Designing a minibinder against an Arc family DNA-binding protein

The surface that the binder covered on this Arc family DNA-binding protein ran from one face of a helix across neighboring strands and their loops, mixing aromatic and aliphatic side chains with polar ones. The binder, 79 residues long, lay over it with its second and third helices.

Target: MSRKGYPSDKQDQFMLRLPDGMRDRIKVAAERNNRSMNAEIVASLEEKYPAPTPEEEHFYEVARWSDRIASASSEEEVRSLAKEANEWLSGPGASNYRIFLFKPSGSSKWLPSIVPKDAIREDGMPLAFSYPTPRPRD

Starting binder: EFEFKPPEDEEEAEELFEELEEEAKELGSPLALLVAEYFRKQYKRYRREGLLNEALEYVYFFAQQFKKFIKRFRRARRR

Co-folded model of the target and the binder:
């Protein structure tokens, strides 16, 4: 079967060209950690580029909705996008997140926030938050 | 059990985010840290847009919601 169009499901390989001295530094670290150079490199890459969990992947999807709403140019677009996002979040998959539109005091802008669904009623209205009596000064 | 006070300026907001991020690290939850980092980026965005007071209110709102997020992340603990 051709592998064209499919990501590899086995260990991927590619050539790395390392600056002078880096191979030796990796070798020293690998010996200190009692593992091969390949294992040392992979462990280092896993720390820098961990595979996201399904929960993290889902949060990224919610964050993309939030970013779209934050980039909207009109209040009408903000409300429409927030409605669409929350319909998607309420659908199959049963997300634990909702988008809440927050309007800061003295602002004409609605800002998106990602909240747990139990912070919002089923009709989309927020539960009473304890907004402190504002002490932020103008 | 966290208590958060509204930040009054940018320095207090940064201190609050540092505290929230430290709590996420102590929890050992990469998801909690991801959430905190995302909200910090949003705060910086609003601040850059010249909306300082709005950004400060956003941080306070986020801190209240973050307590609820933390409860969701505590289920799997390492020592």
């Amino acid at each position: 079967m051709s592998r064209k169009g499919y990501p590899s499901d086995k260990q991927d390989q590619f050539m790395l060209r390392l600056p002078d001295g880096m191979r030796d530094r990796i070798k020293v670290a690998a010996e200190r950690n009692n593992r091969s150079m390949n294992a040392e490199i992979v462990a280092s890459l896993e720390e820098k580029y961990p595979a996201p969990t399904p929960e993290e992947e889902h949060f990224y999807e919610v964050a993309r909705w939030s970013d779209r709403i934050a980039s909207a140019s009109s209040e009408e677009e903000v409300r429409s996008l927030a409605k669409e996002a929350n319909e998607w979040l309420s659908g199959p998959g049963a997300s634990n997140y909702r988008i809440f539109l927050f309007k800061p005091s003295g602002s004409s802008k609605w800002l998106p926030s990602i909240v747990p669904k139990d912070a919002i009623r089923e009709d989309g209205m927020p539960l009473a938050f304890s907004y402190p009596t504002p002490r932020p000064r103008d | 059990e966290f208590e958060f006070k509204p930040p009054e300026d940018e320095e207090e907001a940064e201190e609050l985010f540092e505290e929230l991020e430290e709590e996420a690290k102590e929890l050992g939850s990469p998801l909690a840290l991801l959430v905190a980092e995302y909200f910090r980026k949003q705060y910086k965005r609003y601040r850059r847009e010249g909306l300082l007071n709005e950004a400060l209110e956003y941080v306070y709102f986020f801190a209240q919601q973050f307590k609820k997020f933390i409860k969701r992340f505590r289920r799997a603990r390492r020592r």

No binding was measured here; every structure and every effect was a prediction. Each round edited the best binder so far, the baseline, and was compared with it. Edits came in pairs, so their separate contributions usually stayed uncertain.

Round 1. We began in the binder's third helix with Y58F and Q65S. Y58 grazed target F102, P112 and S113, while Q65 rested on target V115 and F129. The predicted verdict was inconsequential, and the baseline stayed. F58 settled against target F102 and S113, but the short serine only brushed V115, P116 and A119. A gain and a loss may have cancelled.

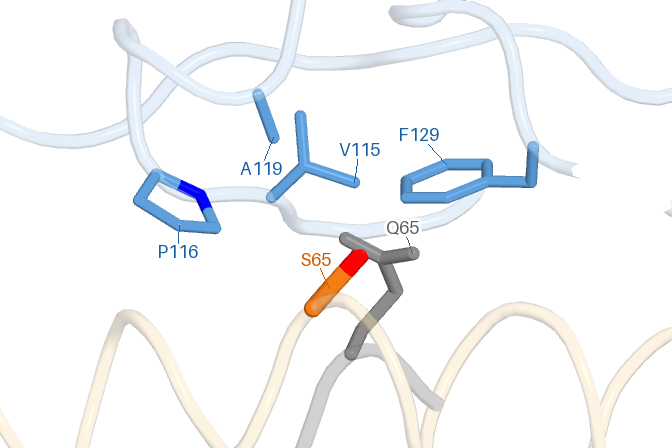
Q65S beside target V115, P116, A119 and F129, with the old side chain gray, the new one orange and target residues blue, as in all close-ups. The close-ups each come from a single predicted structure, whose polar contacts are dashed; the text counts only contacts that most of the models share.

Round 2. Next came L31H and R45K, in the second helix. L31 lay against target E56 and F59; R45 touched target A70 and hydrogen-bonded to S71. Incorporating the pair was predicted to reduce affinity. H31 met target E55 and Y97 instead, and K45 found no lasting partner. Taking a nonpolar side chain off the F59 ring may have contributed.

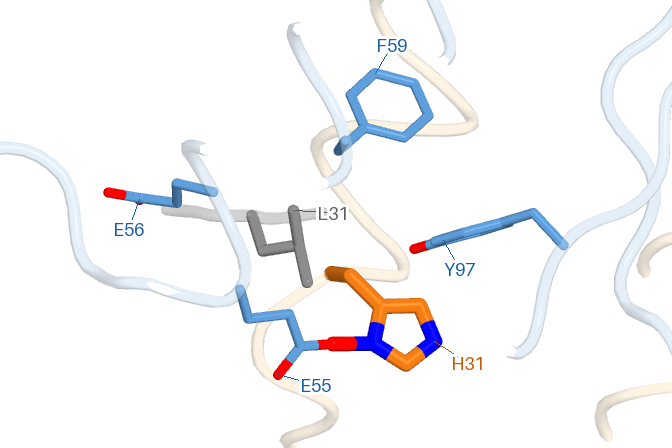
L31H with target E55, E56, F59 and Y97.

Round 3. Y38H and E57H replaced two hydrogen-bonding residues. Y38 covered target F59, A63 and I114 and bonded to S66 and D67; E57 lay along target F102, P104 and S105, bonding to the last. This variant kept its predicted affinity, and the baseline stood. H38 preserved the nonpolar contacts, while H57 retained only target P104. Apparently the hydrogen bonds were dispensable.

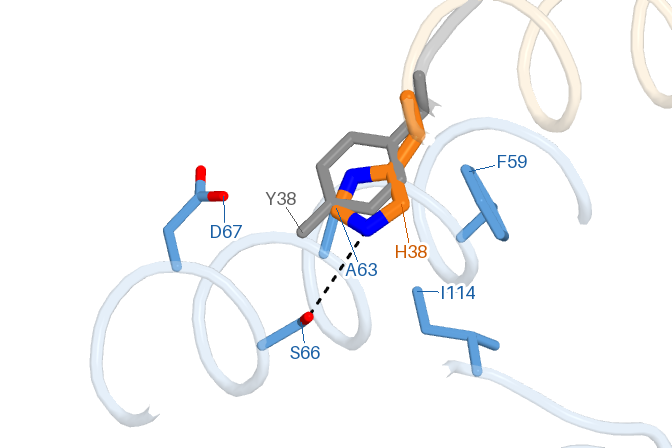
Y38H with target F59, A63, S66, D67 and I114.

Round 4. L31F and Y38R changed two binder residues that shared target F59. The computed verdict was detrimental. The binder shifted, and F31 moved to target P52. R38 formed a salt bridge with target D67, but sat near the like-charged R64 and left F59 and I114. The bridge probably could not repay the repulsion and lost packing.

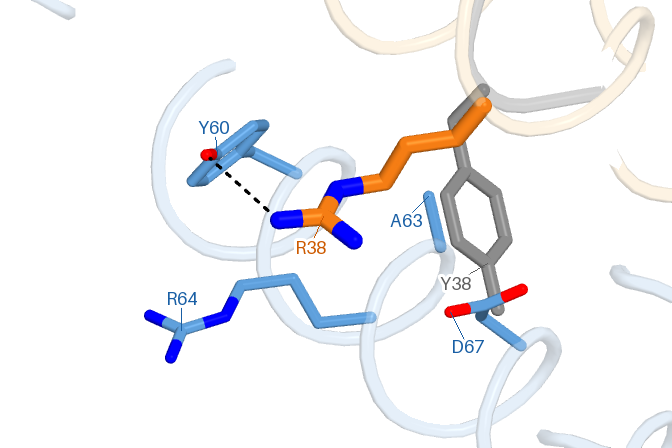
Y38R with target Y60, A63, R64 and D67, the old binder laid onto the new pose.

Round 5. We then tried R45L and E54S, where R45 had reached target A70 and S71, and E54 target P104 and S107. Incorporating these was expected to weaken binding. L45 made no sustained contact. S54 kept target P104 and bonded to the S105 backbone, but the pose moved and binder E57 lost that same bond, along with its packing against F102 and P104. The new bond seemed to be an exchange rather than an addition.

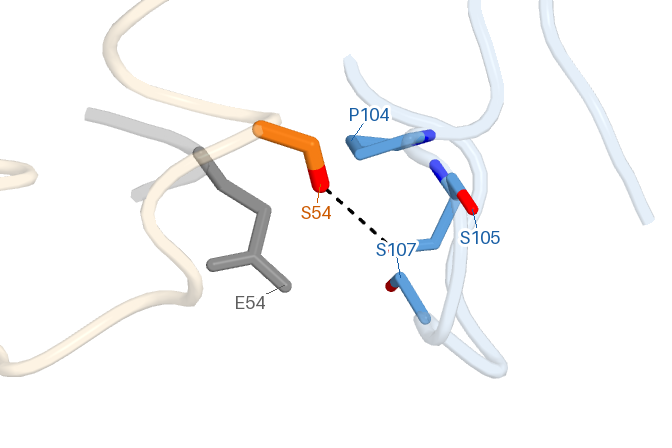
E54S with target P104, S105 and S107.

Round 6. L34F and F39Y enlarged two side chains. L34 nestled against target E56, F59 and Y60, and F39 against target I114. The variant lost predicted affinity. F34 gave up target E56, and Y39 only skimmed I114. Extra bulk brought less contact, suggesting that shape mattered more than size.

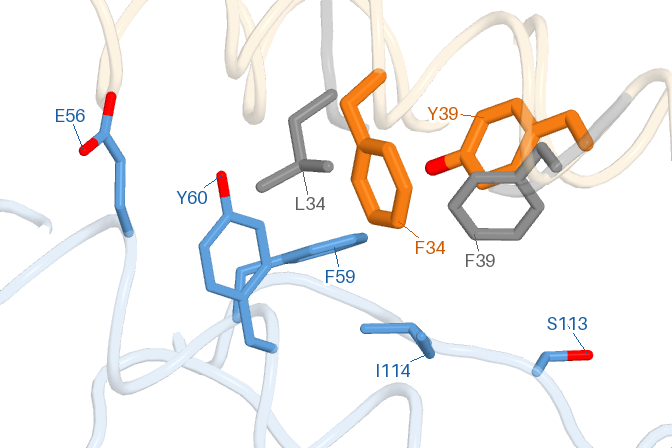
L34F and F39Y with target E56, F59, Y60, S113 and I114.

Round 7. F61L was paired with Q65S. F61 sat among target aromatics F100, F102, F129 and Y131, and Q65 on target V115 and F129. The modelled change was inconsequential, leaving the baseline in place. L61 touched target A128 and F129, and S65 made only glancing contacts. Fresh contacts from binder E54, Q64 and K68 may have compensated.

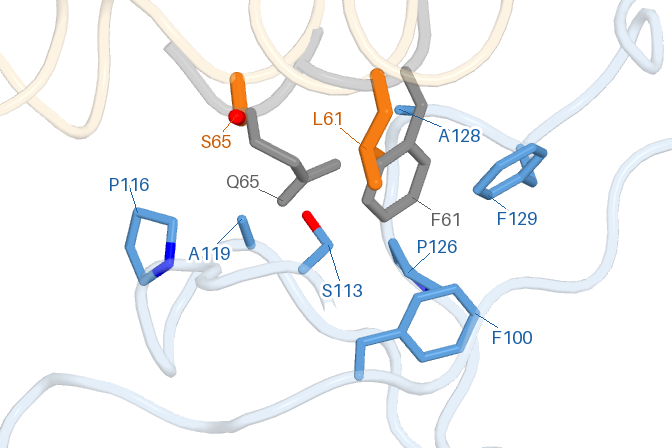
F61L and Q65S with target F100, S113, P116, A119, P126, A128 and F129.

Round 8. L34N and R45S put small polar groups where L34 had met target E56, F59 and Y60, and R45 target A70 and S71. Incorporating them lowered predicted affinity. N34 kept target F59 and bonded to Y97, while S45 held nothing. The binder slid, drawing its L31 and V35 toward target Y97, and V35 left F59. An amide was probably a poor substitute for leucine against aromatic rings.

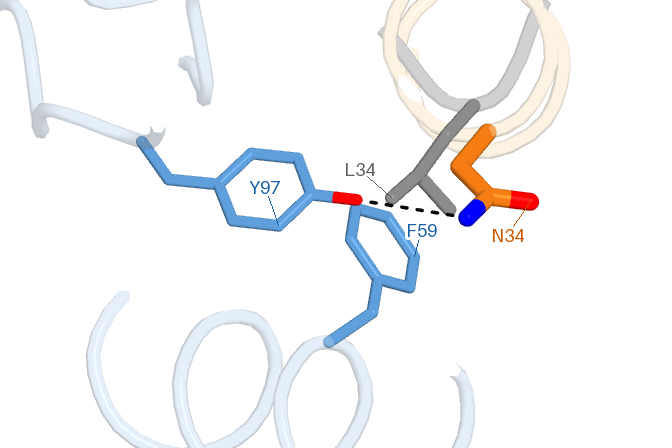
L34N with target F59 and Y97, the old binder laid onto the new pose.

Round 9. With F39I and E49H, we changed a ring resting on target I114 and a glutamate just within reach of target K109. The variant lost a great deal of predicted affinity. Neither new residue engaged the target, and the pose shifted. Isoleucine, though hydrophobic, may have lacked the reach or flat shape needed at 39.

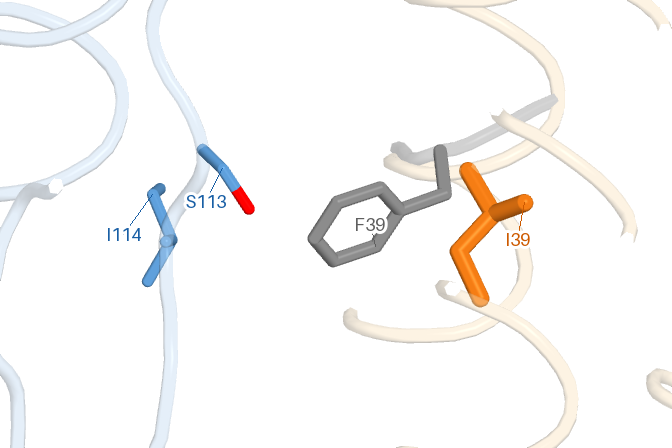
F39I with target S113 and I114.

Round 10. L34F returned, this time with Y60F. L34 touched target E56, F59 and Y60, whereas the binder's own Y60 had no regular partner. The computed verdict was strongly detrimental. F34 again missed target E56, and binder F60 stayed unengaged. The pose moved, pulling binder E57 and F61 off target F102. This second setback cast suspicion on L34F, though the contacts did not explain why it was so much larger.

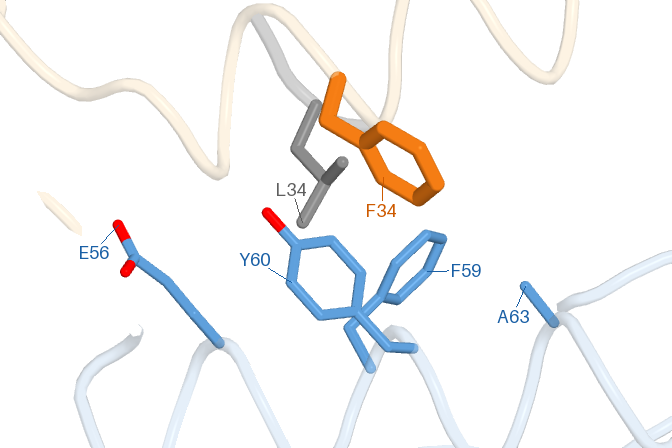
L34F with target E56, F59, Y60 and A63.

Round 11. V35A and F61L trimmed the valine on target F59 and the ring amid the target's aromatic cluster. Incorporating both was predicted to reduce affinity. A35 still touched target F59, but L61 met only Y131 as the binder repositioned. Since F61L had been tolerated in round 7, the smaller residue at 35, or the combination, was the likelier cause.

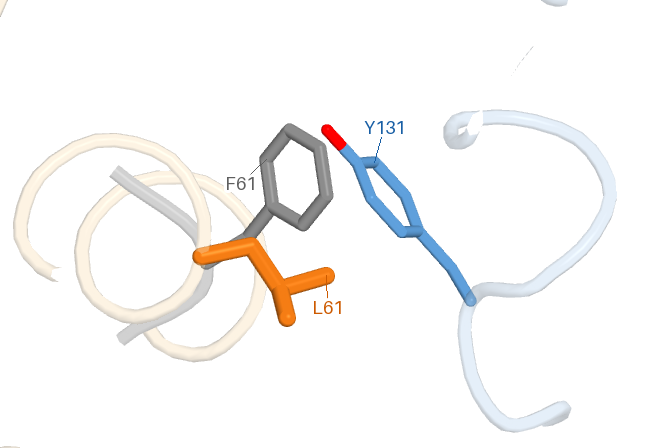
F61L with target Y131, the old binder laid onto the new pose.

Round 12. E57R and Y58D altered neighboring charges. E57 had lain along target F102, P104 and S105, and Y58 lightly against F102, P112 and S113. The variant's predicted affinity fell sharply. The binder took a different pose, with R57 near the target's positive R135 and D58 against Y131. Histidine had been tolerated at 57, so reversing that charge, or putting a carboxylate beside target F102, may have disrupted the fit.

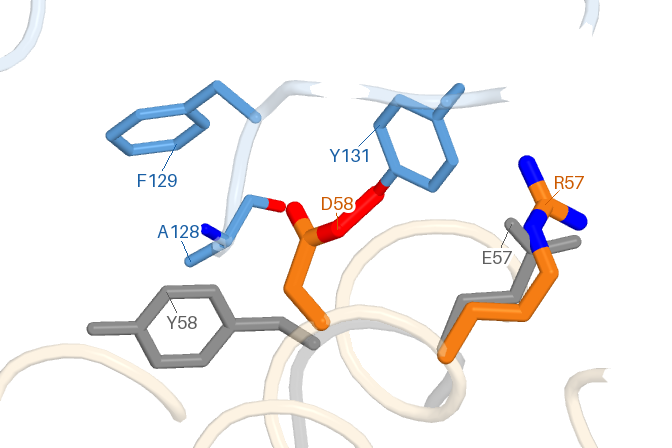
E57R and Y58D with target A128, F129 and Y131, the old binder laid onto the new pose.

Round 13. F69M and F73L removed two rings from the third helix. F69 contacted target Y97, V115 and P116; F73 had no consistent partner. The predicted verdict was detrimental. The pose shifted, and neither replacement held the target. Flexible methionine probably failed to reproduce the broad face of F69.

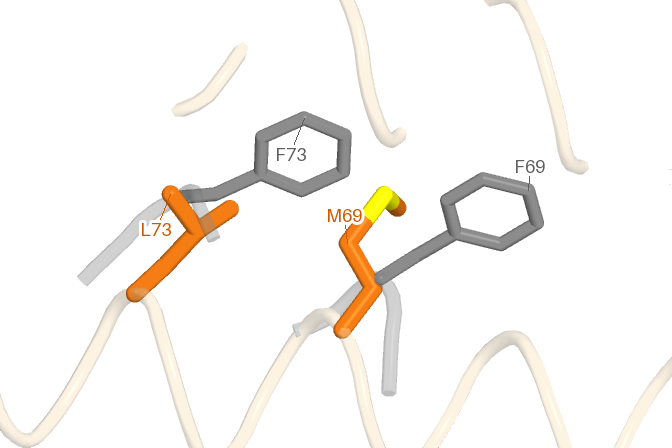
F69M and F73L, with no target residue close enough to draw and the old binder laid onto the new pose.

Round 14. We turned to F2M and Q42R. F2 sat in a loop without lasting target contact, and Q42 hydrogen-bonded to target D67. Incorporating these was predicted to boost affinity, and the variant became the baseline. R42 formed a salt bridge with target D67, and binder Y38 also leaned against that aspartate. M2 remained unengaged, making the charge pair the more plausible source. Binder R45 lost target A70 and S71, so those contacts alone were unlikely to explain the earlier setbacks involving 45.

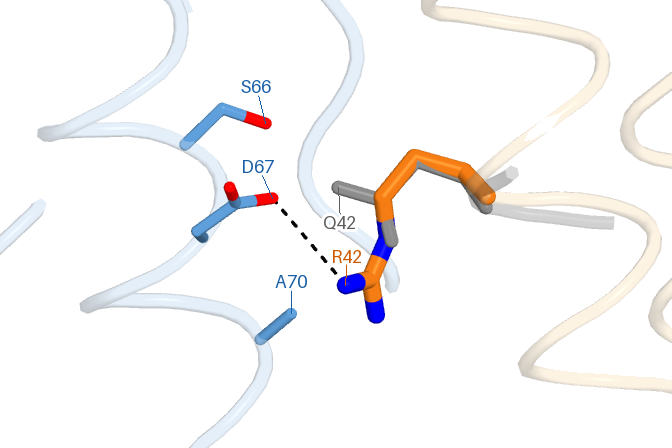
Q42R with target S66, D67 and A70.

Round 15. On this baseline came Y46L and F61V. Y46 touched target L111, and F61 now met target F100, F102, S113, V115, P126 and F129. The variant kept its predicted affinity and was not carried forward. L46 retained target L111, while V61 touched F102 and Y131. New contacts from binder Q65 and K68 perhaps offset the missing ring.

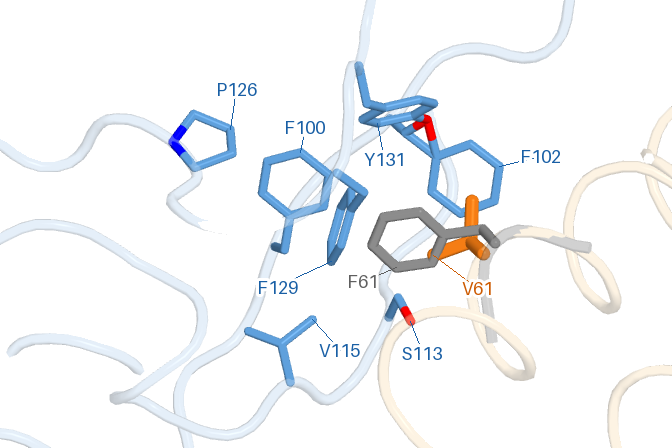
F61V with target F100, F102, S113, V115, P126, F129 and Y131.

Round 16. V35G and F39N changed the residues lying on target F59 and I114, respectively. The modelled verdict was strongly detrimental. G35 scarcely reached target F59, N39 had no stable partner, and binder F69 lost target Y97. Both edits stripped nonpolar surface from the interface, and glycine may also have destabilized the helix.

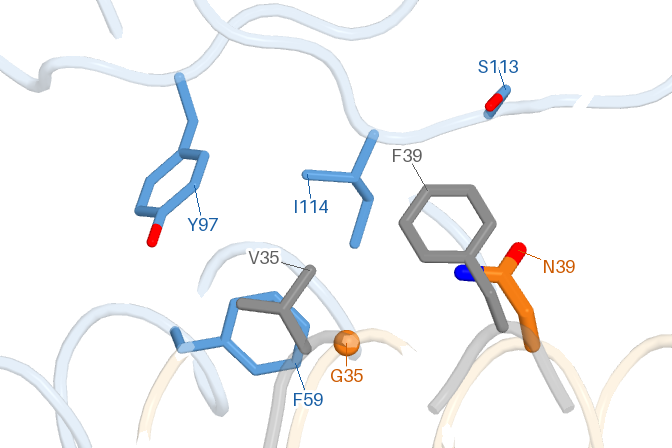
V35G and F39N with target F59, Y97, S113 and I114.

Round 17. F39H was combined with Y58F. F39 rested on target I114, and Y58, in this baseline, on target L111. Incorporating the pair raised predicted affinity, making a new baseline. H39 lay against target S113 and I114, hydrogen-bonding to S113 and the I114 backbone. F58 spread across target F102, L111 and S113. Histidine apparently offered what tyrosine, isoleucine and asparagine had not: a compact ring with well-placed polar atoms. Y58F had been in a neutral pair in round 1, but neither edit was tested alone.

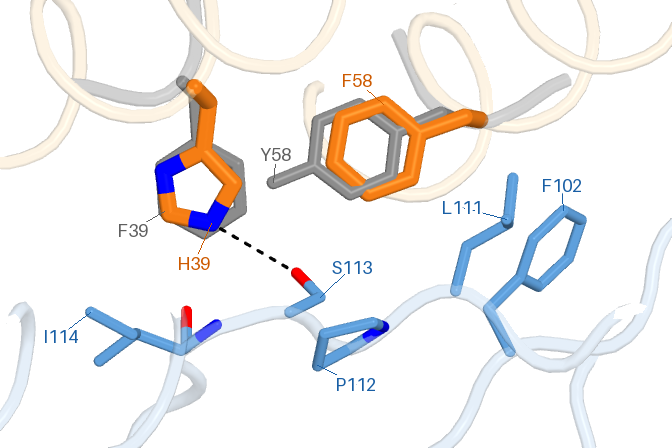
Y58F and F39H with target F102, L111, P112, S113 and I114.

That design, carrying F2M, F39H, Q42R and Y58F, was the best overall. It was predicted to bind far better than the start, with a confidently modelled interface.

Final binder: EMEFKPPEDEEEAEELFEELEEEAKELGSPLALLVAEYHRKRYKRYRREGLLNEALEFVYFFAQQFKKFIKRFRRARRR

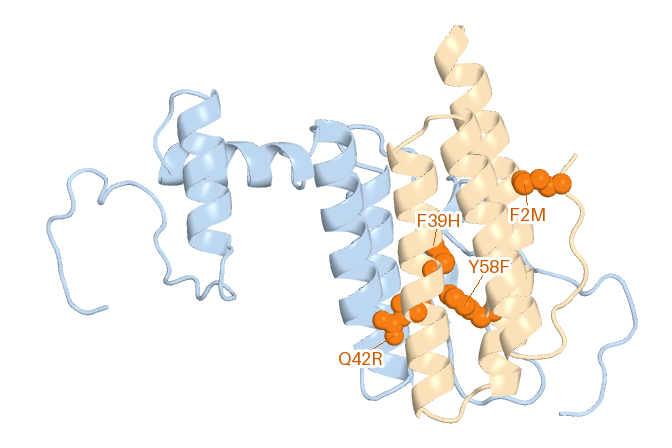
The whole final complex, with the target pale blue, the binder pale orange and side chains that differ from the start as orange spheres.

So what did this target want? Against its helix, around F59, the predictions favored leucines at binder 31 and 34, valine at 35 and a ring at 38. They favored positive charge at 42 facing target D67, which binder K41 also paired with in the final model. On the target strands, they favored a small hydrogen-bonding ring at binder 39 beside S113 and I114, phenylalanine at 58 near F102 and L111, and phenylalanine at 69 against Y97, V115 and P116. Binder 46, 61 and 65 were more forgiving, accepting smaller residues in some pairings.

With the caution that edits were always paired, the predictions argued against bulkier or polar residues at binder 31 and 34, shrinking 35, losing the ring at 39 or 69, and replacing R45. They also disfavored arginine at 38 near target R64, and arginine at 57 combined with aspartate at 58.